A surface made of short strands and flexible loops poses an awkward chemical problem. Its exposed backbone and polar side chains give up water on binding and need new hydrogen-bond partners, while the hydrophobic groups scattered among them call for close packing. An antibody has to meet both demands at once. Here the surface belongs to a type 1 fimbrial protein from an unclassified Pseudomonas, possibly a single domain of it, and the binder is an antibody Fv. The structures and binding effects described here all come from prediction rather than experiment.

Target sequence: MRAIPCEKVEANGRVLTVSLRLDPIGPVIDATNGVLSLTPGAGTATGVGLQVLHLSGGPWMLSQNQLLNTVLGPGTTSLNIPMSARYLQTASTITPGTANAVATYTIIYQ

Starting antibody: VH: DVQLQQSGAELVRPGASVKLSCKASGYNFLYHVVHWVKQTPVHGLEWIGAILPGLDQEAYSQKFKGKATKTADKSSSTAYMELRSLTSEDSAVYYCTIQDPDTGTQAYWGQGTLVTVSS VL: DIVMTQSPKSMSMSVGERVTLSCKASENVNNYISWYQQKPEQSPKLLIYGASNRHTGVPDRFTGSGSATDFTLTLSSVQAEDLADYYCGQNHGEPITFGAGTKLELK

Predicted starting complex, target first:
Amino acid sequence: MRAIPCEKVEANGRVLTVSLRLDPIGPVIDATNGVLSLTPGAGTATGVGLQVLHLSGGPWMLSQNQLLNTVLGPGTTSLNIPMSARYLQTASTITPGTANAVATYTIIYQ
Amino acid sequence: DVQLQQSGAELVRPGASVKLSCKASGYNFLYHVVHWVKQTPVHGLEWIGAILPGLDQEAYSQKFKGKATKTADKSSSTAYMELRSLTSEDSAVYYCTIQDPDTGTQAYWGQGTLVTVSS
Amino acid sequence: DIVMTQSPKSMSMSVGERVTLSCKASENVNNYISWYQQKPEQSPKLLIYGASNRHTGVPDRFTGSGSATDFTLTLSSVQAEDLADYYCGQNHGEPITFGAGTKLELK
Repeated sequence: MRAIPCEKVEANGRVLTVSLRLDPIGPVIDATNGVLSLTPGAGTATGVGLQVLHLSGGPWMLSQNQLLNTVLGPGTTSLNIPMSARYLQTASTITPGTANAVATYTIIYQ
Repeated sequence: DVQLQQSGAELVRPGASVKLSCKASGYNFLYHVVHWVKQTPVHGLEWIGAILPGLDQEAYSQKFKGKATKTADKSSSTAYMELRSLTSEDSAVYYCTIQDPDTGTQAYWGQGTLVTVSS
Repeated sequence: DIVMTQSPKSMSMSVGERVTLSCKASENVNNYISWYQQKPEQSPKLLIYGASNRHTGVPDRFTGSGSATDFTLTLSSVQAEDLADYYCGQNHGEPITFGAGTKLELK
């Protein structure tokens, strides 16, 4: 994930901290473990969620500001936010189908 | 059998750079996150960062940003870490490890590379 | 950064005794905690992941427990080959952080 622009970072030569918040569009399966519900519809798989993870393997907690392990200094022109995802069984029985999930994101500069 | 073979010990002068290697076998190099960990008697185990070779995605501990640069060579299944502007505080054993994609933990460790910085 | 605090710093035990090692996180890490064993001049080896799951090949005498901020590693009956340093580490947040370790020695 790459965020642009960064040109407002240079006020007084200070570095800025960055936080990211992922907000699920619909009901969340498990916000503290980063588990999104699949987009509902006919033919959508059941019993499965999509877990969003930091590259380091920990969960991307949803619906709260997550301080990024980076700062923005003078001259920074882009922000790269590495993520991964996996499917997670959330019920005793899975039915096959489409398995899409969507979240909105908000980037907070300080 | 997952195996991580790290490069041999390094004796280097302050101000120099060193590039450590970690050759992987027994798993799909492109799909597993490789981590680097520093160990000293004073600070114990310190996470330096990680790289996903297949996507050239990386994470850093802020403490090591600017000190350590991670790369990967897909054709040789080898991860690299370059340490620059070496000081005595960089003297340590450096490990590469493989993250288990199911658990997110450091399941497999290389044998470590001793770096000694002395004048 | 999430601080991981291990206690005790060291302990001396006799073979066959029950040992409990403590690891406390400065923030809730849910169950994103692992335990590692490191023998002299060796690399760390994963013992426990997800707070309570044994890694493949780890003897049943090793048991991990706890959640949120308080975690323990229990050896039900210490063996001579268990002499090592034991580290906990969390990967709930970045950066990944480790405890300072507990040294296990025989009397």

Heavy-chain residues carry the prefix H:, light-chain residues carry L:, and unprefixed residues belong to the target. Numbering is sequential along each chain. Each mutant is built on the current lead, the best design so far, and compared with it.

The first mutant combines H:Val33Leu, L:Tyr32Ser and L:Ile96Tyr, and it scores far below the starting design. No reliable pose is predicted, so only the old contacts offer clues. H:Val33 packs on Leu55 and L:Ile96 on Ser56, and larger side chains may crowd both spots. L:Tyr32 covers Gly58 and Pro59 and hydrogen-bonds to Asn33 and Gln51, a reach that serine cannot match.

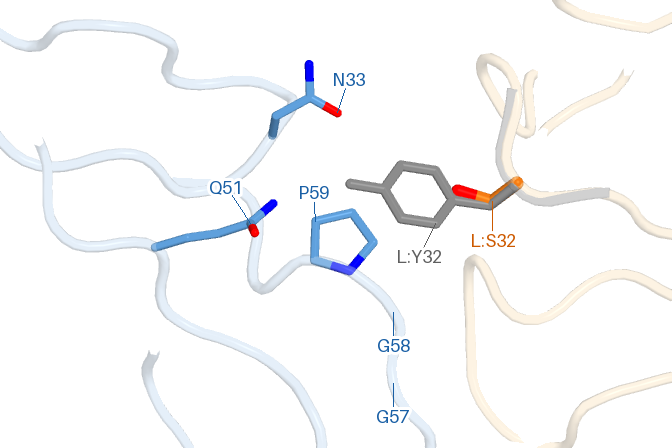
L:Tyr32Ser overlaid on the earlier pose near Asn33, Gly58 and Pro59, with the old side chain gray, the new one orange and target residues blue. Dashes in these pictures mark polar contacts in a single prediction; the text follows the consensus of the predictions, so the two can differ.

L:Tyr32Lys with L:Asn91Ala also scores far below the start, again without a dependable pose. A flexible, charged lysine is probably a poor substitute for a ring lying against Gly58 and Pro59. L:Asn91, in CDR-L3, bonds to Gly58 backbone to backbone, which alanine could in principle still do, though the two effects cannot be separated.

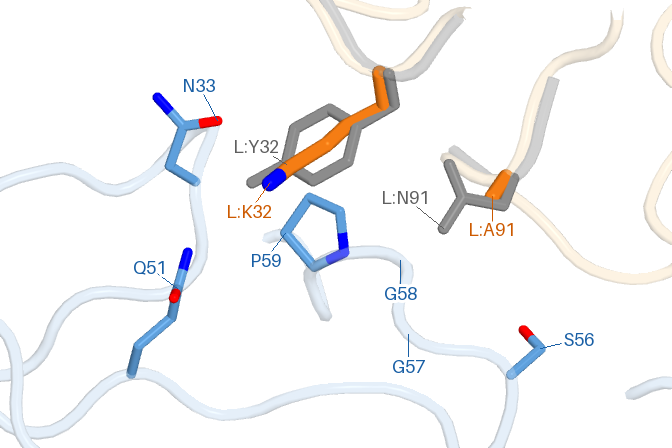
L:Tyr32Lys and L:Asn91Ala beside Asn33, Ser56, Gly58 and Pro59.

Pairing H:Gly104Leu with L:His92Phe gives a mutant that scores above the start. In CDR-H3, the glycine only grazes Ser56 and Gly57, whereas leucine packs against Leu53, Gly57 and Arg86. The neighboring H:Pro101 gains a backbone hydrogen bond to Arg86. L:Phe92 keeps the histidine's contacts with Pro59 and Met61, offering these nonpolar partners a more hydrophobic ring. Either replacement may contribute, and both pass into the new lead.

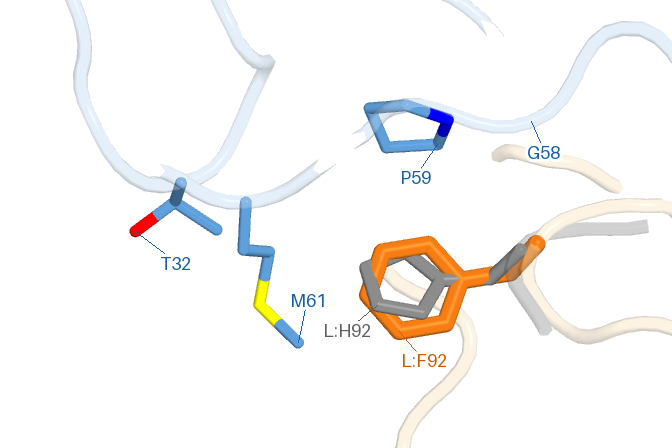
L:His92Phe next to Pro59 and Met61.

With H:Glu58Thr and L:Glu94Leu, the mutant scores far below the current lead and has no credible pose. H:Glu58, in CDR-H2, only brushes Leu55 and Pro82. L:Glu94, in CDR-L3, both packs on Ser56 and hydrogen-bonds to it. Leucine cannot supply that bond, making it the likelier culprit.

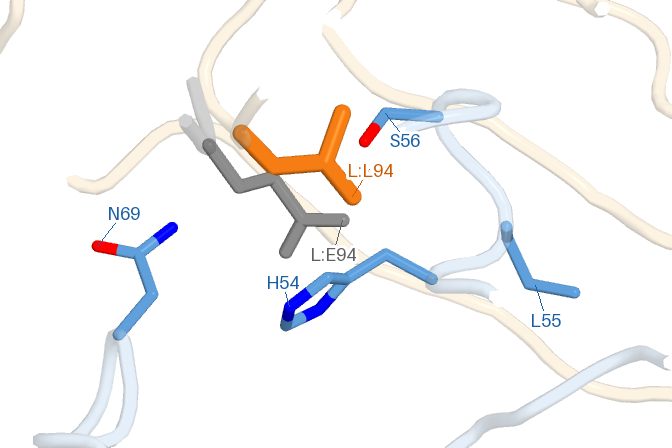
L:Glu94Leu overlaid on the earlier pose near His54, Ser56 and Asn69.

L:Glu94Leu joined to L:Pro95Ser likewise scores far below the lead, with no settled placement. L:Pro95 has no steady target contact to lose, although replacing it could loosen the loop. Suspicion grows around the shared loss of the glutamate.

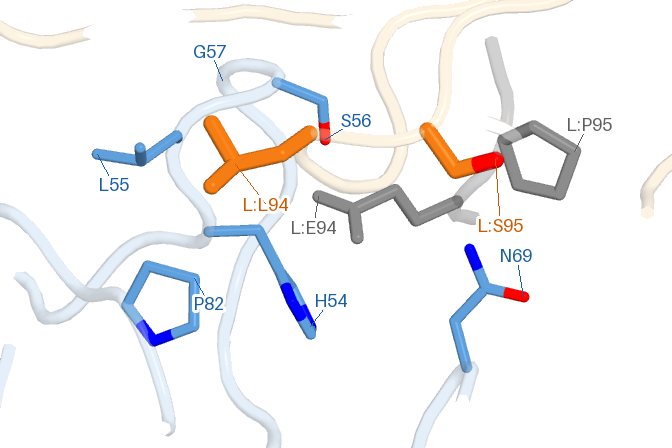
L:Glu94Leu and L:Pro95Ser overlaid on the earlier pose near Ser56, Asn69 and Pro82.

H:Gln57Glu and L:Glu94Tyr together score far below the lead, and the complex cannot be placed with confidence. The first puts a charge on a residue that packs against Pro82. The second retains a hydrogen-bonding group, but on a bulky ring that may not fit beside Ser56.

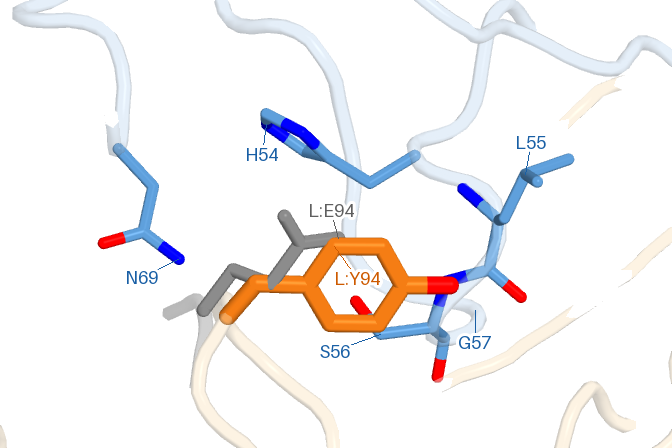
L:Glu94Tyr overlaid on the earlier pose near His54, Ser56 and Asn69.

The mutant carrying H:Pro101Gln, L:Asn30Arg and L:Glu94Leu scores far below the lead too, leaving no trustworthy contacts to read. In the lead, H:Pro101 bonds to Arg86 through its backbone and L:Asn30 only skims Thr32 and Asn33. Leucine at L:94 has now accompanied a lost pose in three different combinations.

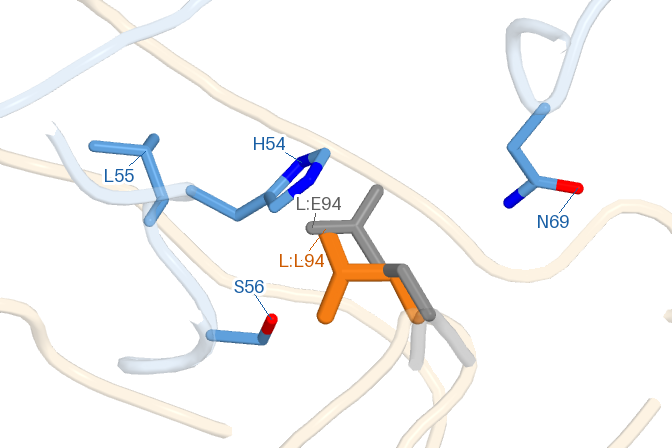
L:Glu94Leu overlaid on the earlier pose, with His54, Leu55, Ser56 and Asn69.

Combining H:Leu55Lys, H:Asp102Glu and L:Glu94Tyr yields a mutant that scores far below the lead and lacks a convincing pose. H:Leu55 makes no steady contact, and H:Asp102 reaches Arg86 through its backbone, a bond that glutamate could keep. The tyrosine displacing the Ser56 partner is again the natural suspect.

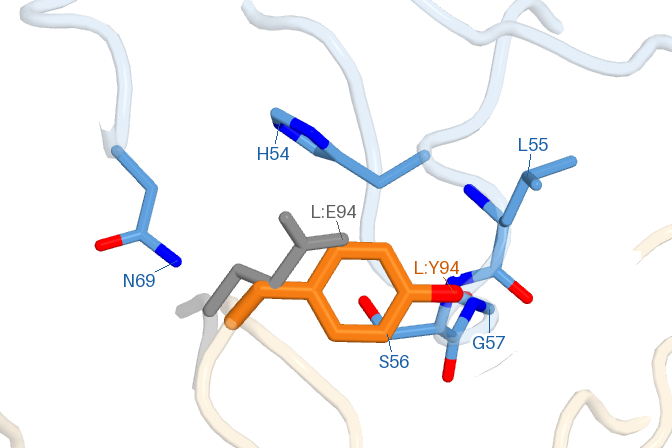
L:Glu94Tyr overlaid on the earlier pose, with Leu55, Ser56, Gly57 and Asn69.

H:Asp102Pro, H:Leu104Glu and L:Glu94Lys score far below the lead as a set. No firm pose emerges, and each is a plausible cause. Proline constrains a backbone that bonds to Arg86, glutamate puts a charge where leucine packs on Leu53, and lysine reverses the charge beside Ser56.

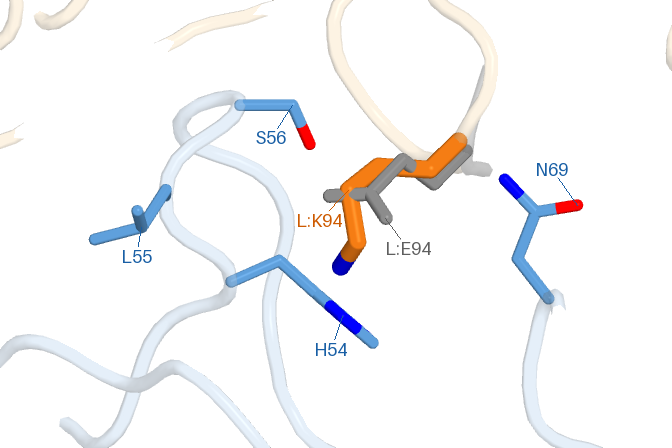
L:Glu94Lys overlaid on the earlier pose near His54, Ser56 and Asn69.

H:Val33Tyr with H:Leu55Pro scores far below the lead, although this time a pose is predicted. The valine, in CDR-H1, has only slight contact with Leu55 in the lead. Tyrosine packs on Leu55 and Ser84 and bonds to the Met83 backbone, and H:Gln99 gains a bond to the Ser56 backbone. However, L:Glu94 loses its bond to Ser56. H:Pro55 makes no steady contact but could distort CDR-H2. Added contacts alone do not guarantee a better design.

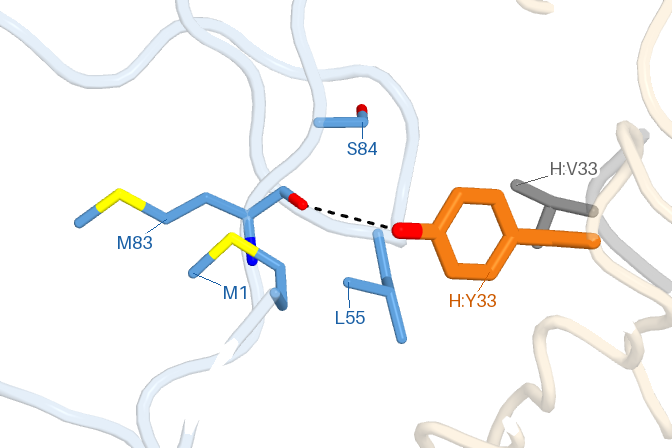
H:Val33Tyr among Met1, Leu55, Met83 and Ser84.

Bringing together H:Glu58Thr, L:Asn30Arg and L:Pro95Ser produces a mutant that scores above the lead. H:Thr58 makes a backbone hydrogen bond to Asn80. In CDR-L1, the long L:Arg30 turns a glancing contact into packing on Thr32 and bonds to the Thr32 backbone and Asn33. L:Ser95 bonds to Asn69, which the proline did not.

The surroundings adjust as well. H:Ala50 and H:Gln57 now pack on Leu55, and H:Ala59 on Pro82. H:His35 leaves Ser56, and the bonds from H:Tyr60 to Asn69 and from L:Tyr32 to Asn33 disappear. L:Glu94 now packs on His54 and Asn69 and bonds to the Asn69 backbone. All three replacements are carried forward, with the credit shared. Each has appeared before in a poorly scoring mutant alongside L:Glu94Leu, which strongly suggests that the leucine was masking their value.

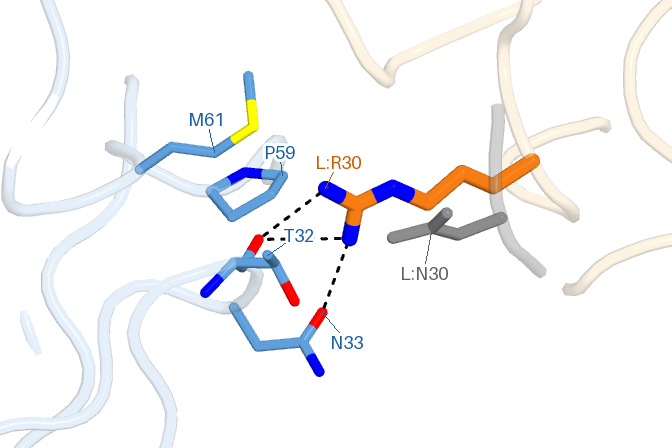
L:Asn30Arg beside Thr32 and Asn33.

Against this new lead, H:Pro101Gln, L:Arg30Gly and L:Glu94Asp score below it. H:Gln101 preserves the backbone bond to Arg86, and L:Asp94 preserves the contacts with His54 and Asn69, so a shorter acid is compatible with the pose. Glycine, though, gives up all of the arginine's contacts with Thr32 and Asn33. CDR-H2 also loses contacts with Leu55, Asn80 and Pro82. New bonds from H:Lys65 to the Asn69 backbone and L:Tyr32 to Asn33 apparently do not compensate.

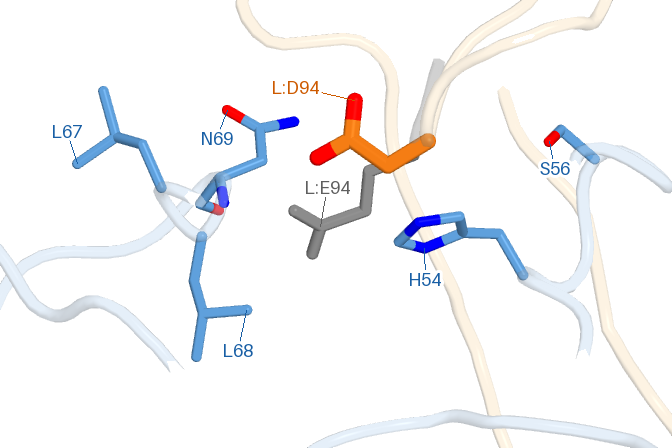
L:Glu94Asp near His54, Ser56 and Asn69.

H:Ile51Tyr plus L:Asn91Asp scores about level with the lead, which stays in place. H:Ile51 has no steady contact, and tyrosine only just reaches Leu55. L:Asp91 keeps its packing on Ser56 and its backbone bonds to Ser56 and Gly58. It loses the side-chain bond to the Ser56 backbone, as might be expected when an amide donor becomes a carboxylate. A new bond from H:His35 to the Leu55 backbone may offset this.

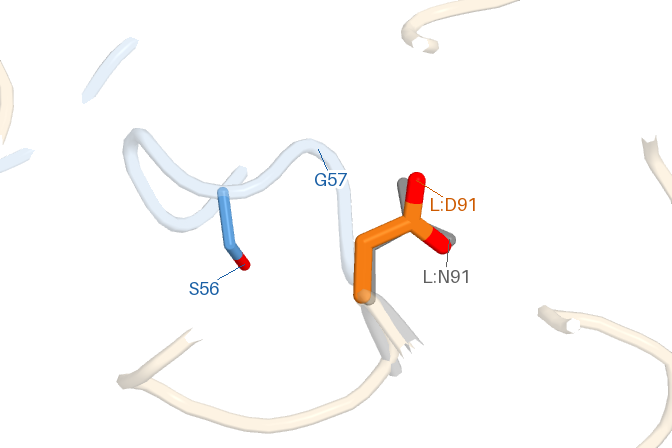
L:Asn91Asp beside Ser56 and Gly57.

When L:Asn91Asp is paired with L:Tyr32His, the mutant again scores roughly even with the lead and is not adopted. Histidine only grazes Gly57 and Pro59, where tyrosine packs on Gly58 and Pro59, and L:Asp91 retains just its backbone bond to Gly58. The thinner contacts do not explain the unchanged standing, but a smaller ring at L:32 appears tolerable here.

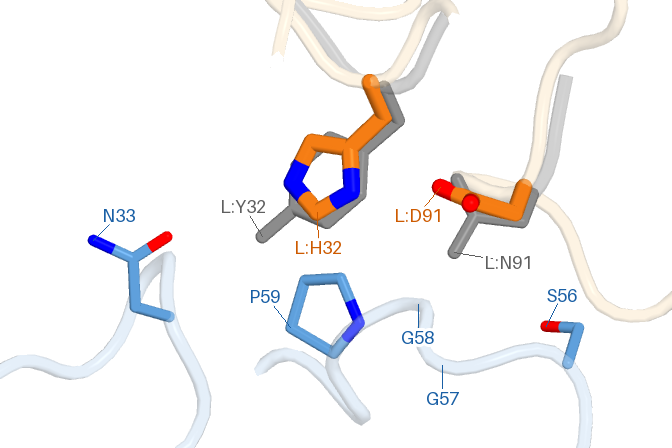
L:Asn91Asp and L:Tyr32His along the stretch from Ser56 to Pro59.

A mutant with H:Thr58Gly, H:Gln99Ser and L:Tyr32Trp scores below the lead. Tryptophan extends the ring's packing to Gly57, but the short H:Ser99 loses the glutamine's bonds to the Leu55 and Ser56 backbone. H:Gly58 drops the bond to Asn80. H:Gln57 shifts toward Asn80 and away from Leu55 and Met83, and H:Ala50 also releases Leu55. The weakened hold around Leu55 is a plausible cause.

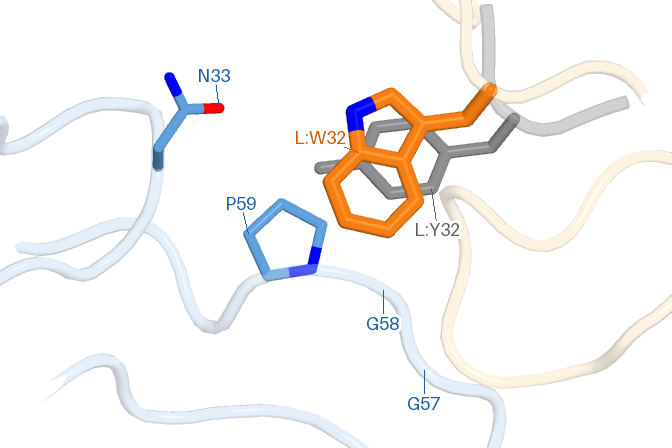
L:Tyr32Trp near Asn33, Gly57, Gly58 and Pro59.

H:Ala50Leu, L:Tyr32Trp and L:Phe92Leu also score below the lead. H:Leu50 adds Ser56 to the alanine's contact with Leu55, and L:Trp32 bonds to Asn33 while still covering Gly58 and Pro59. Yet L:Leu92 no longer reaches Met61, H:Gln57 again trades Leu55 and Met83 for Asn80, and H:Thr58 loses its own bond to Asn80. Extra bulk at H:50 may push CDR-H2 aside, although tryptophan is common to both of these last two mutants and cannot be cleared.

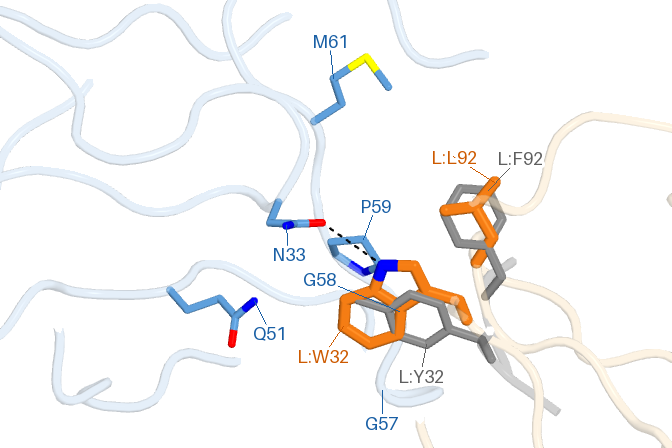
L:Tyr32Trp and L:Phe92Leu near Asn33, Gly58, Pro59 and Met61.

The best design overall is therefore the lead carrying H:Glu58Thr, H:Gly104Leu, L:Asn30Arg, L:His92Phe and L:Pro95Ser. It scores far above the starting antibody, and its interface is predicted with confidence.

Final antibody: VH: DVQLQQSGAELVRPGASVKLSCKASGYNFLYHVVHWVKQTPVHGLEWIGAILPGLDQTAYSQKFKGKATKTADKSSSTAYMELRSLTSEDSAVYYCTIQDPDTLTQAYWGQGTLVTVSS VL: DIVMTQSPKSMSMSVGERVTLSCKASENVRNYISWYQQKPEQSPKLLIYGASNRHTGVPDRFTGSGSATDFTLTLSSVQAEDLADYYCGQNFGESITFGAGTKLELK

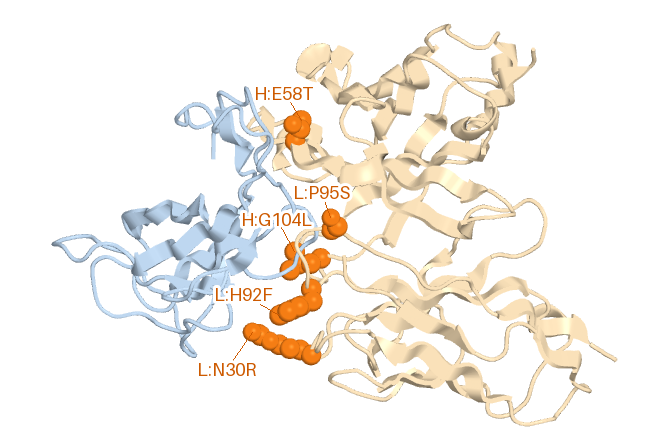
The whole final complex, with the target pale blue, the antibody pale orange and the side chains that differ from the start as orange spheres.

The predictions favor a binder that holds the target loop from His54 to Met61 with both chains. H:Gln99 and L:Asn91 provide polar partners for its backbone, while H:Ala50, H:Gln57 and H:Ala59 surround Leu55. A ring at L:32, tyrosine or possibly histidine, suits the Gly58 and Pro59 turn. Hydrophobic side chains are favored at L:92, where phenylalanine meets Pro59 and Met61, and at H:104, where leucine meets Leu53.

Toward the edges, the predictions favor hydrogen bonding: arginine at L:30 for Thr32 and Asn33, serine at L:95 for Asn69, threonine at H:58 with its backbone bond to Asn80, and a CDR-H3 backbone positioned for Arg86. The most consistent preference is for an acidic residue at L:94, best left as glutamate, since every mutant with leucine, tyrosine or lysine there loses its pose. With less certainty, because the replacements come in groups, the predictions argue against enlarging H:33 or H:50, removing the ring at L:32, and shortening L:Arg30 or H:Gln99.